# Fitting a helical minibinder to an HxlR-type helix-turn-helix protein

The residue that catches the eye at this site is a loop leucine, with four side chains from the binder's first helix gathered around it. It belongs to our target, an HTH hxlR-type domain-containing protein from Bacteroidota, and the binder is a 93-residue miniprotein. Every structure and binding effect here is a model's prediction, not a measurement.

Target sequence: MKQVVTKRLPAKKSTSSIPLTQCSVIATLKLFATKWKPCILCYLSKKPLRYNELYRIIPNISRKMLSEHLKEMEADAIIMRRVYDKKLQRVEYSLSPKGISLLPLLEQLQNWGLSNIKNVLSIQEMLAVTMVD

Starting binder: SDDEEELRGFIRNLATVAAKARVSRIKKARGLEGQPFSDEAFERLVQKTSAKVFAMATAEIAAKGGLSKEQVRAIVVRIMRPVVKEEAEKAFN

That leucine is target L121. From there, binder helix 1 runs past the target's V129 and T130, near its terminal D133, to an edge formed by Y55, R56, P59 and N60. Helices 2 and 3 add a little support. Each candidate makes one or more swaps in the binder and is compared with the current lead, initially the starting design.

## The L121 patch and the middle of helix 1

The N13->T variant is a keeper, predicted to bind the target better. Asparagine at this helix 1 position rests against target N119 and L121, and so does threonine. The contact partners don't explain the gain, though threonine's methyl group may suit the leucine while its hydroxyl tolerates the polar neighbor. T13 is carried forward in the current lead.

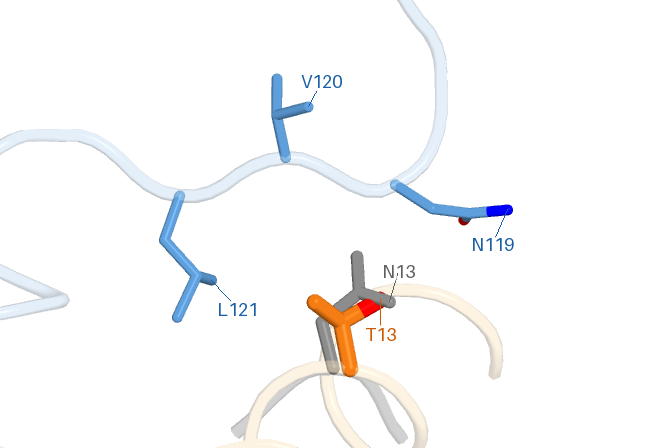
N13->T beside target N119, V120 and L121, with the old side chain gray, the new one orange and target residues blue. The close-ups each come from a single predicted structure, whose polar contacts are dashed; a bond that most other predictions lack is treated as absent in the text.

For V17->Y + R81->E, the computed call is worse. Binder V17, in helix 1, sits among target L121, M126 and V129, and the larger tyrosine trades V129 for T130. In helix 3, R81 hydrogen-bonds to the target's D133 backbone, whereas glutamate finds no lasting partner. Binder R22 loses its bond there too. Crowding or an acid near the acidic tail could be responsible.

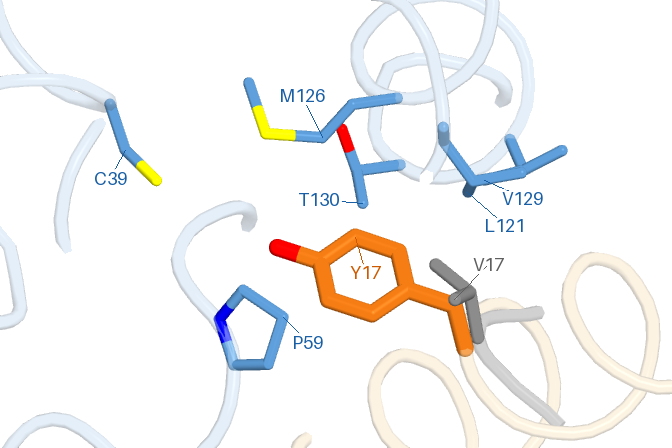
V17->Y among target L121, M126, V129 and T130.

Swapped into the current lead, A21->V impairs predicted binding. Both side chains meet target T130 from the middle of helix 1, but binder V77 comes away from target V132. The branched valine may need more room than this spot offers, nudging the partners apart.

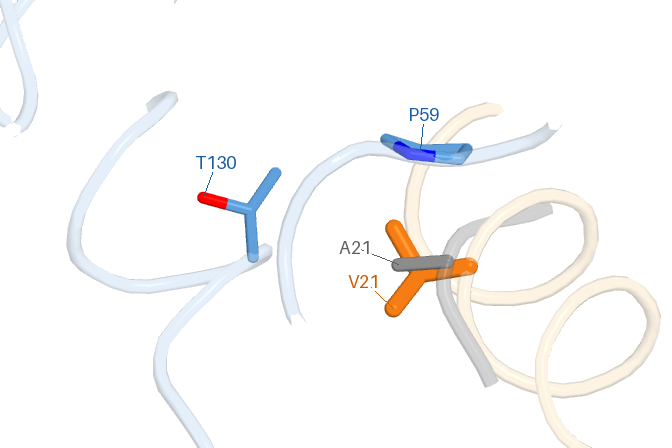
A21->V next to target P59 and T130.

## The Y55–N60 edge and the target's tail

By the model's reckoning, F42->H gives a weaker binder than the current lead. The helix 2 phenylalanine leans on target N60, a contact the smaller, more polar histidine doesn't hold. Binder K52 and M56 pick up contacts around target A128 and V129, while R22 and R25 lose backbone bonds to the tail and R73 leaves A128. That suggests a shifted pose rather than a purely local loss.

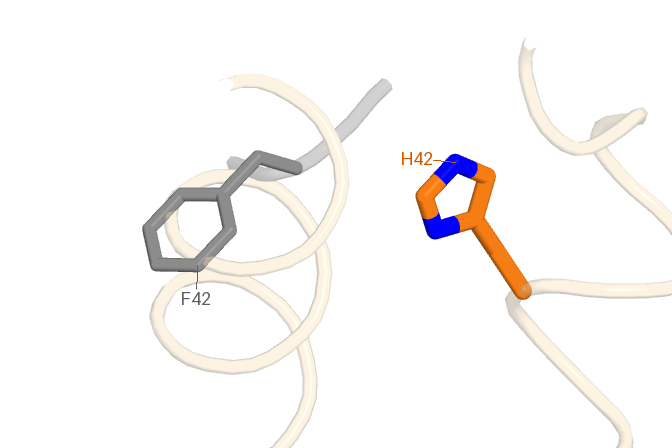
F42->H with the old binder laid onto the new pose and no target residue near enough to draw.

Once G9->Y + R25->F is introduced, the binder is expected to be weaker. Both positions are in helix 1. Tyrosine settles against target N119, which glycine only grazes. Phenylalanine lies against target R56 and V132, removing a close pairing of positive charges, but its ring cannot replace arginine's hydrogen bonds to the T130 and V132 backbone. Those bonds may outweigh the new packing, although other contacts move and neither swap is isolated.

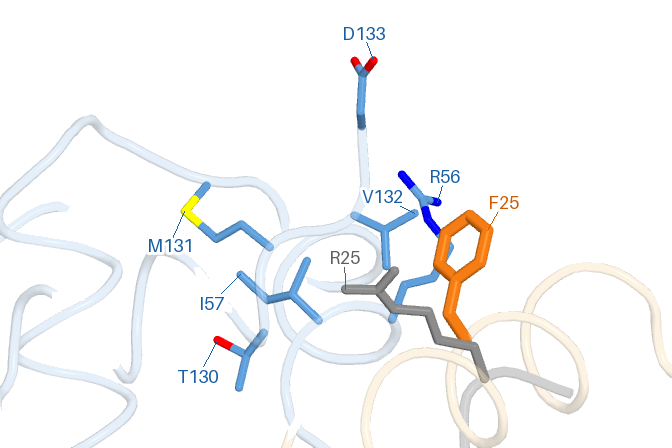
R25->F near target R56, T130 and V132.

The K28->W + R81->K form is modelled to grip the target less tightly. Binder K28, late in helix 1, lies against target Y55 and hydrogen-bonds to the backbone of Y55 and I58. Tryptophan covers Y55 and R56 but makes neither bond, and the shorter lysine at 81 only brushes target D133. Binder K20 and K27 gain contacts with target P59 and N60, apparently too little to offset the lost backbone bonds.

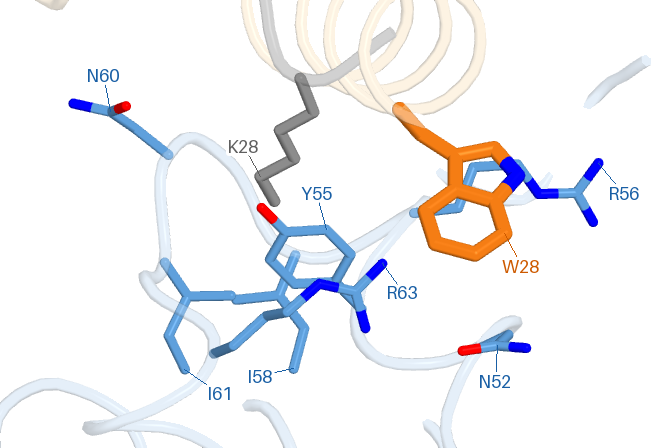
K28->W beside target Y55, R56, I58 and N60.

The K28->R variant is one to drop, with worse predicted binding. Arginine keeps lysine's contacts and adds a hydrogen bond to the target's I61 backbone, while binder V77 loses target V132. The local contacts don't account for the decline. Perhaps the broader guanidinium group fits only at some cost to the overall pose.

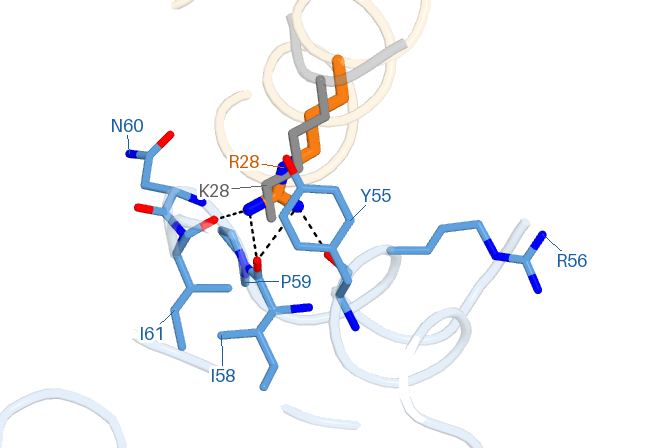
K28->R against target Y55, I58 and I61.

For R25->K + R81->E, the predicted call is far worse. Lysine touches target V132 but gives up arginine's bonds to the T130 and V132 backbone, so keeping the charge doesn't keep the interactions. E81 again lets go of target D133, and binder R22 switches from the D133 backbone to that of V129. Disturbing several attachments to the tail at once plausibly explains the size of the loss.

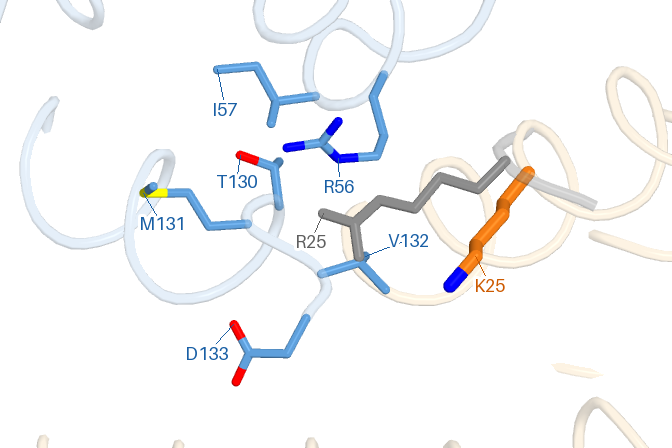
R25->K near target R56, T130, V132 and D133.

## The N119–V129 stretch

Put into the current lead, F10->I + T13->F sharply impairs computed binding. This pair moves an aromatic ring one turn along helix 1. F13 spreads across target N119, V120 and L121, but I10 no longer holds L121 and E125 as F10 does. Binder R73 and R81 form salt bridges with target E125 and D133, while R22 and R25 lose backbone bonds. The ring may be needed at 10, too bulky at 13, or both.

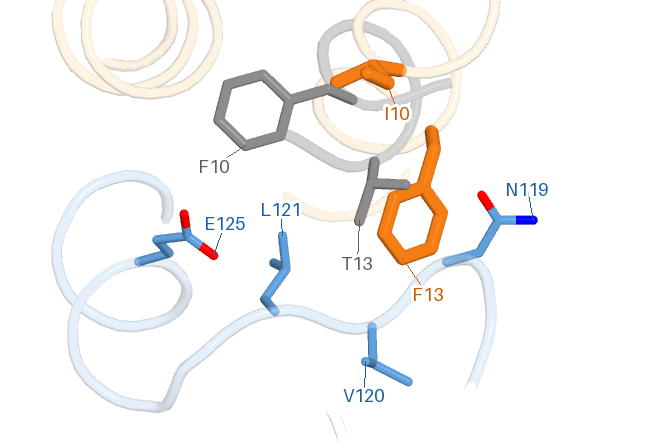
F10->I + T13->F around target N119, V120, L121 and E125.

The model rates L14->W + L32->N a weaker binder than the current lead. In helix 1, tryptophan extends leucine's contact with target L121 to E125 and V129. In the following loop, asparagine gives up a faint contact with target R63. Binder R22, F42 and R73 all lose contacts, so the big indole may be levering the binder into another position, though the loop swap could contribute.

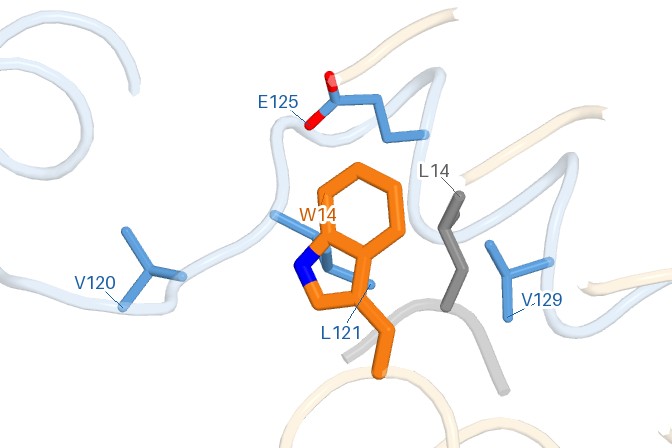
L14->W beside target L121, E125 and V129.

## Around D133, Y55 and P59

With R22->W introduced, predicted binding becomes weaker. This helix 1 arginine reaches the target's D133 backbone, and its charge should suit an acidic chain end. Tryptophan finds no stable contact there. Binder K28 and K52 gain backbone bonds, but R25 loses one and F42 and R73 disengage, so the cost may come from the wider rearrangement.

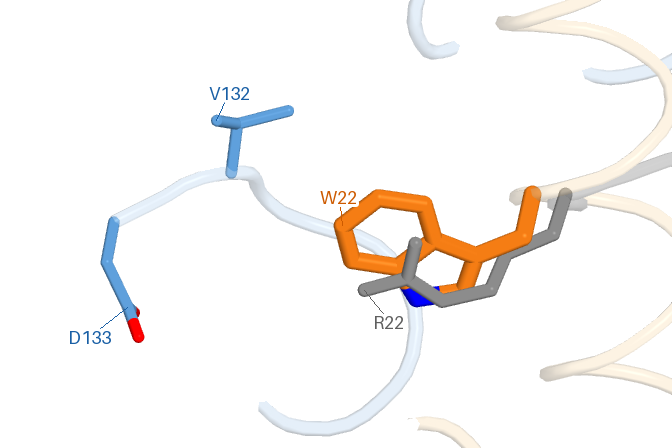
R22->W near target V132 and D133.

The A18->V + K28->D form is predicted to grip far less tightly, and the model cannot place it reliably. In the current lead, A18 of helix 1 just skims target V129, while K28 bonds to the Y55 and I58 backbone. A short acid cannot donate those bonds and would likely repel backbone carbonyls, and valine may crowd V129. Without a trustworthy pose, both explanations are conjecture.

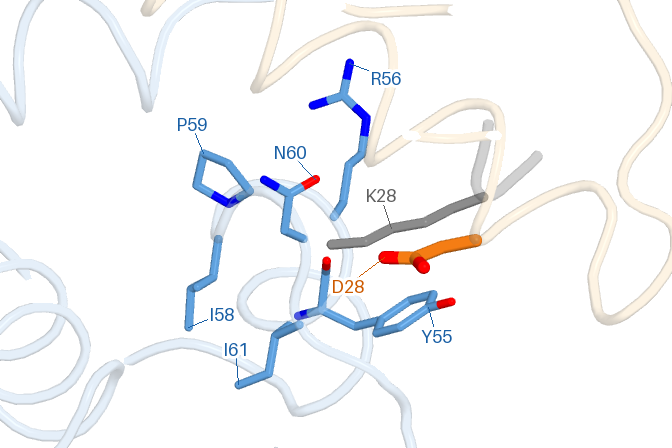
K28->D laid onto the earlier design's pose, near target Y55, R56 and I58.

The K20->R + R81->E variant gets dropped, as it is computed to bind worse. In helix 1, lysine makes only glancing contact with target P59, and arginine adds an equally faint one with N60. Binder positions 81 and 22 again lose their bonds to target D133. That happens in every candidate so far carrying E81, making it the likelier culprit, though it is not tested alone.

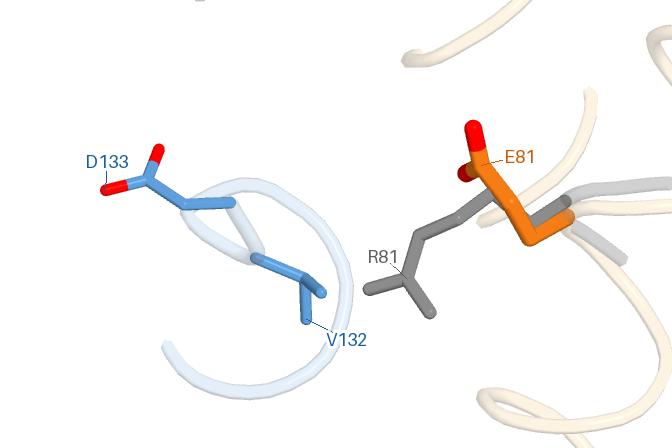
R81->E near target V132 and D133.

For T13->S + R22->L, the modelled call is far worse, with no dependable pose. Serine lacks the methyl group that threonine can offer target N119 and L121, and leucine's side chain cannot make arginine's bond to the D133 backbone. Loosening two separate parts of helix 1 is a plausible reading, but there are no reliable new contacts to check it against.

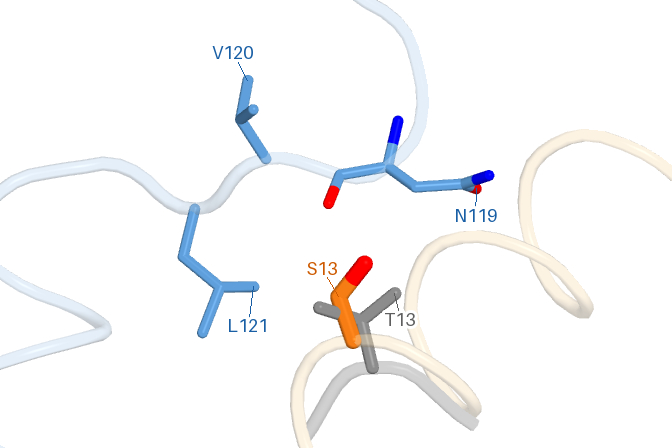
T13->S beside target N119, V120 and L121.

## Between T130, P59 and R56

Swapped into the current lead, A21->S leaves predicted binding essentially unchanged. Alanine sits against target T130, while serine lightly touches both T130 and P59. A small hydroxyl seems to be tolerated without adding anything useful, and alanine stays.

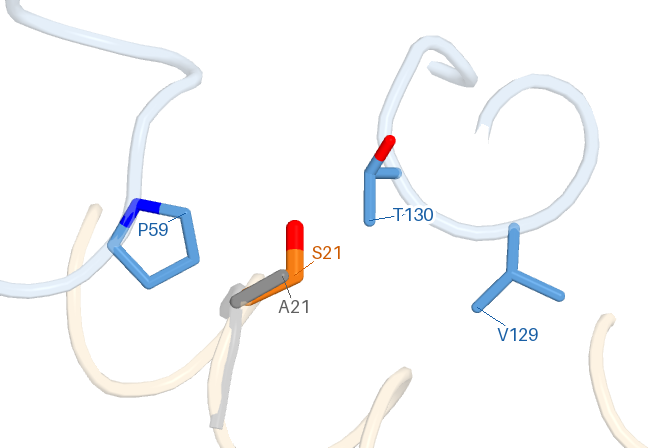
A21->S among target P59, V129 and T130.

By the model's estimate, A21->M binds far more weakly than the current lead, and its placement is uncertain. Methionine is much longer than the alanine facing target T130. Taken with the valine and serine results, this suggests a tight gap where size matters more than hydrophobicity.

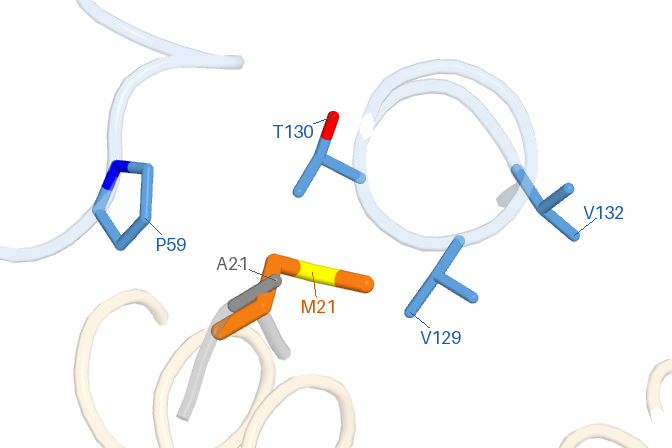
A21->M near target P59, V129, T130 and V132.

Once R25->Q + E60->P is introduced, the binder is predicted to be tighter. Glutamine keeps the hydrogen bond to the target's T130 backbone, gives up the one to V132, and lies against R56 without a competing positive charge. Phenylalanine and lysine at this position both lose the T130 bond, so a neutral donor may be the useful combination. Binder position 60, in helix 2, has no steady contact as either residue, but proline could reshape that helix, so the credit stays with the pair.

The surroundings shift as well. Binder L14 and A18 take over target V129 from V17, and R73 forms a salt bridge with target E125. Binder R22 releases target D133 and F42 leaves N60, so neither contact appears indispensable. Both swaps are carried forward.

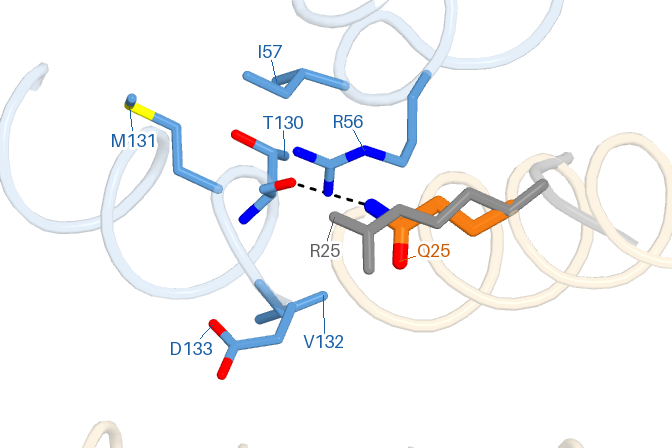
R25->Q near target R56, T130 and V132.

## What this target wants from a binder

The best design overall carries N13->T + R25->Q + E60->P. It is predicted to bind far better than the starting design, with a confidently modelled interface.

Final binder: SDDEEELRGFIRTLATVAAKARVSQIKKARGLEGQPFSDEAFERLVQKTSAKVFAMATAPIAAKGGLSKEQVRAIVVRIMRPVVKEEAEKAFN

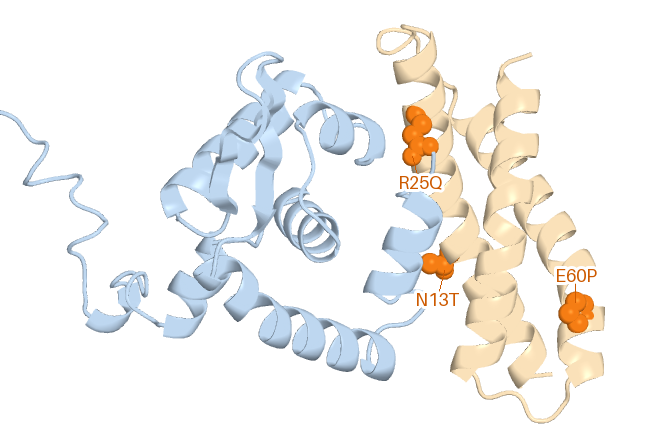
The whole final complex, with the target pale blue, the binder pale orange and side chains that differ from the start as orange spheres.

The predictions favor a closely fitted helix 1. Binder F10, T13, L14 and V17 surround target L121, providing an aromatic ring, a compact threonine and two medium-sized aliphatic side chains. Small residues suit the middle, where A18 meets target V129 and A21 meets T130. At 21, serine is tolerated, but valine and especially methionine are disfavored.

Farther along, the model favors hydrogen bonds to the target's backbone: S24 to N60, Q25 to T130, and K28 to Y55 and I58. Keep lysine at 28, where even arginine fares worse. A neutral donor at 25 suits the neighboring target R56, though that evidence comes paired with P60. In support, binder E33 hydrogen-bonds to target Y55, R73 and V77 engage E125, and R81 bonds to the A128 backbone.

On these predictions, avoid extra bulk along helix 1 and be wary of acids at 28 or 81, bearing in mind that those acids appear only in paired swaps. Keep R22 and F42 as well, since each single replacement tried fares worse even though their contacts are absent from the final pose. Above all, judge the whole interface, because several candidates gain contacts at the swapped position and still lose predicted affinity.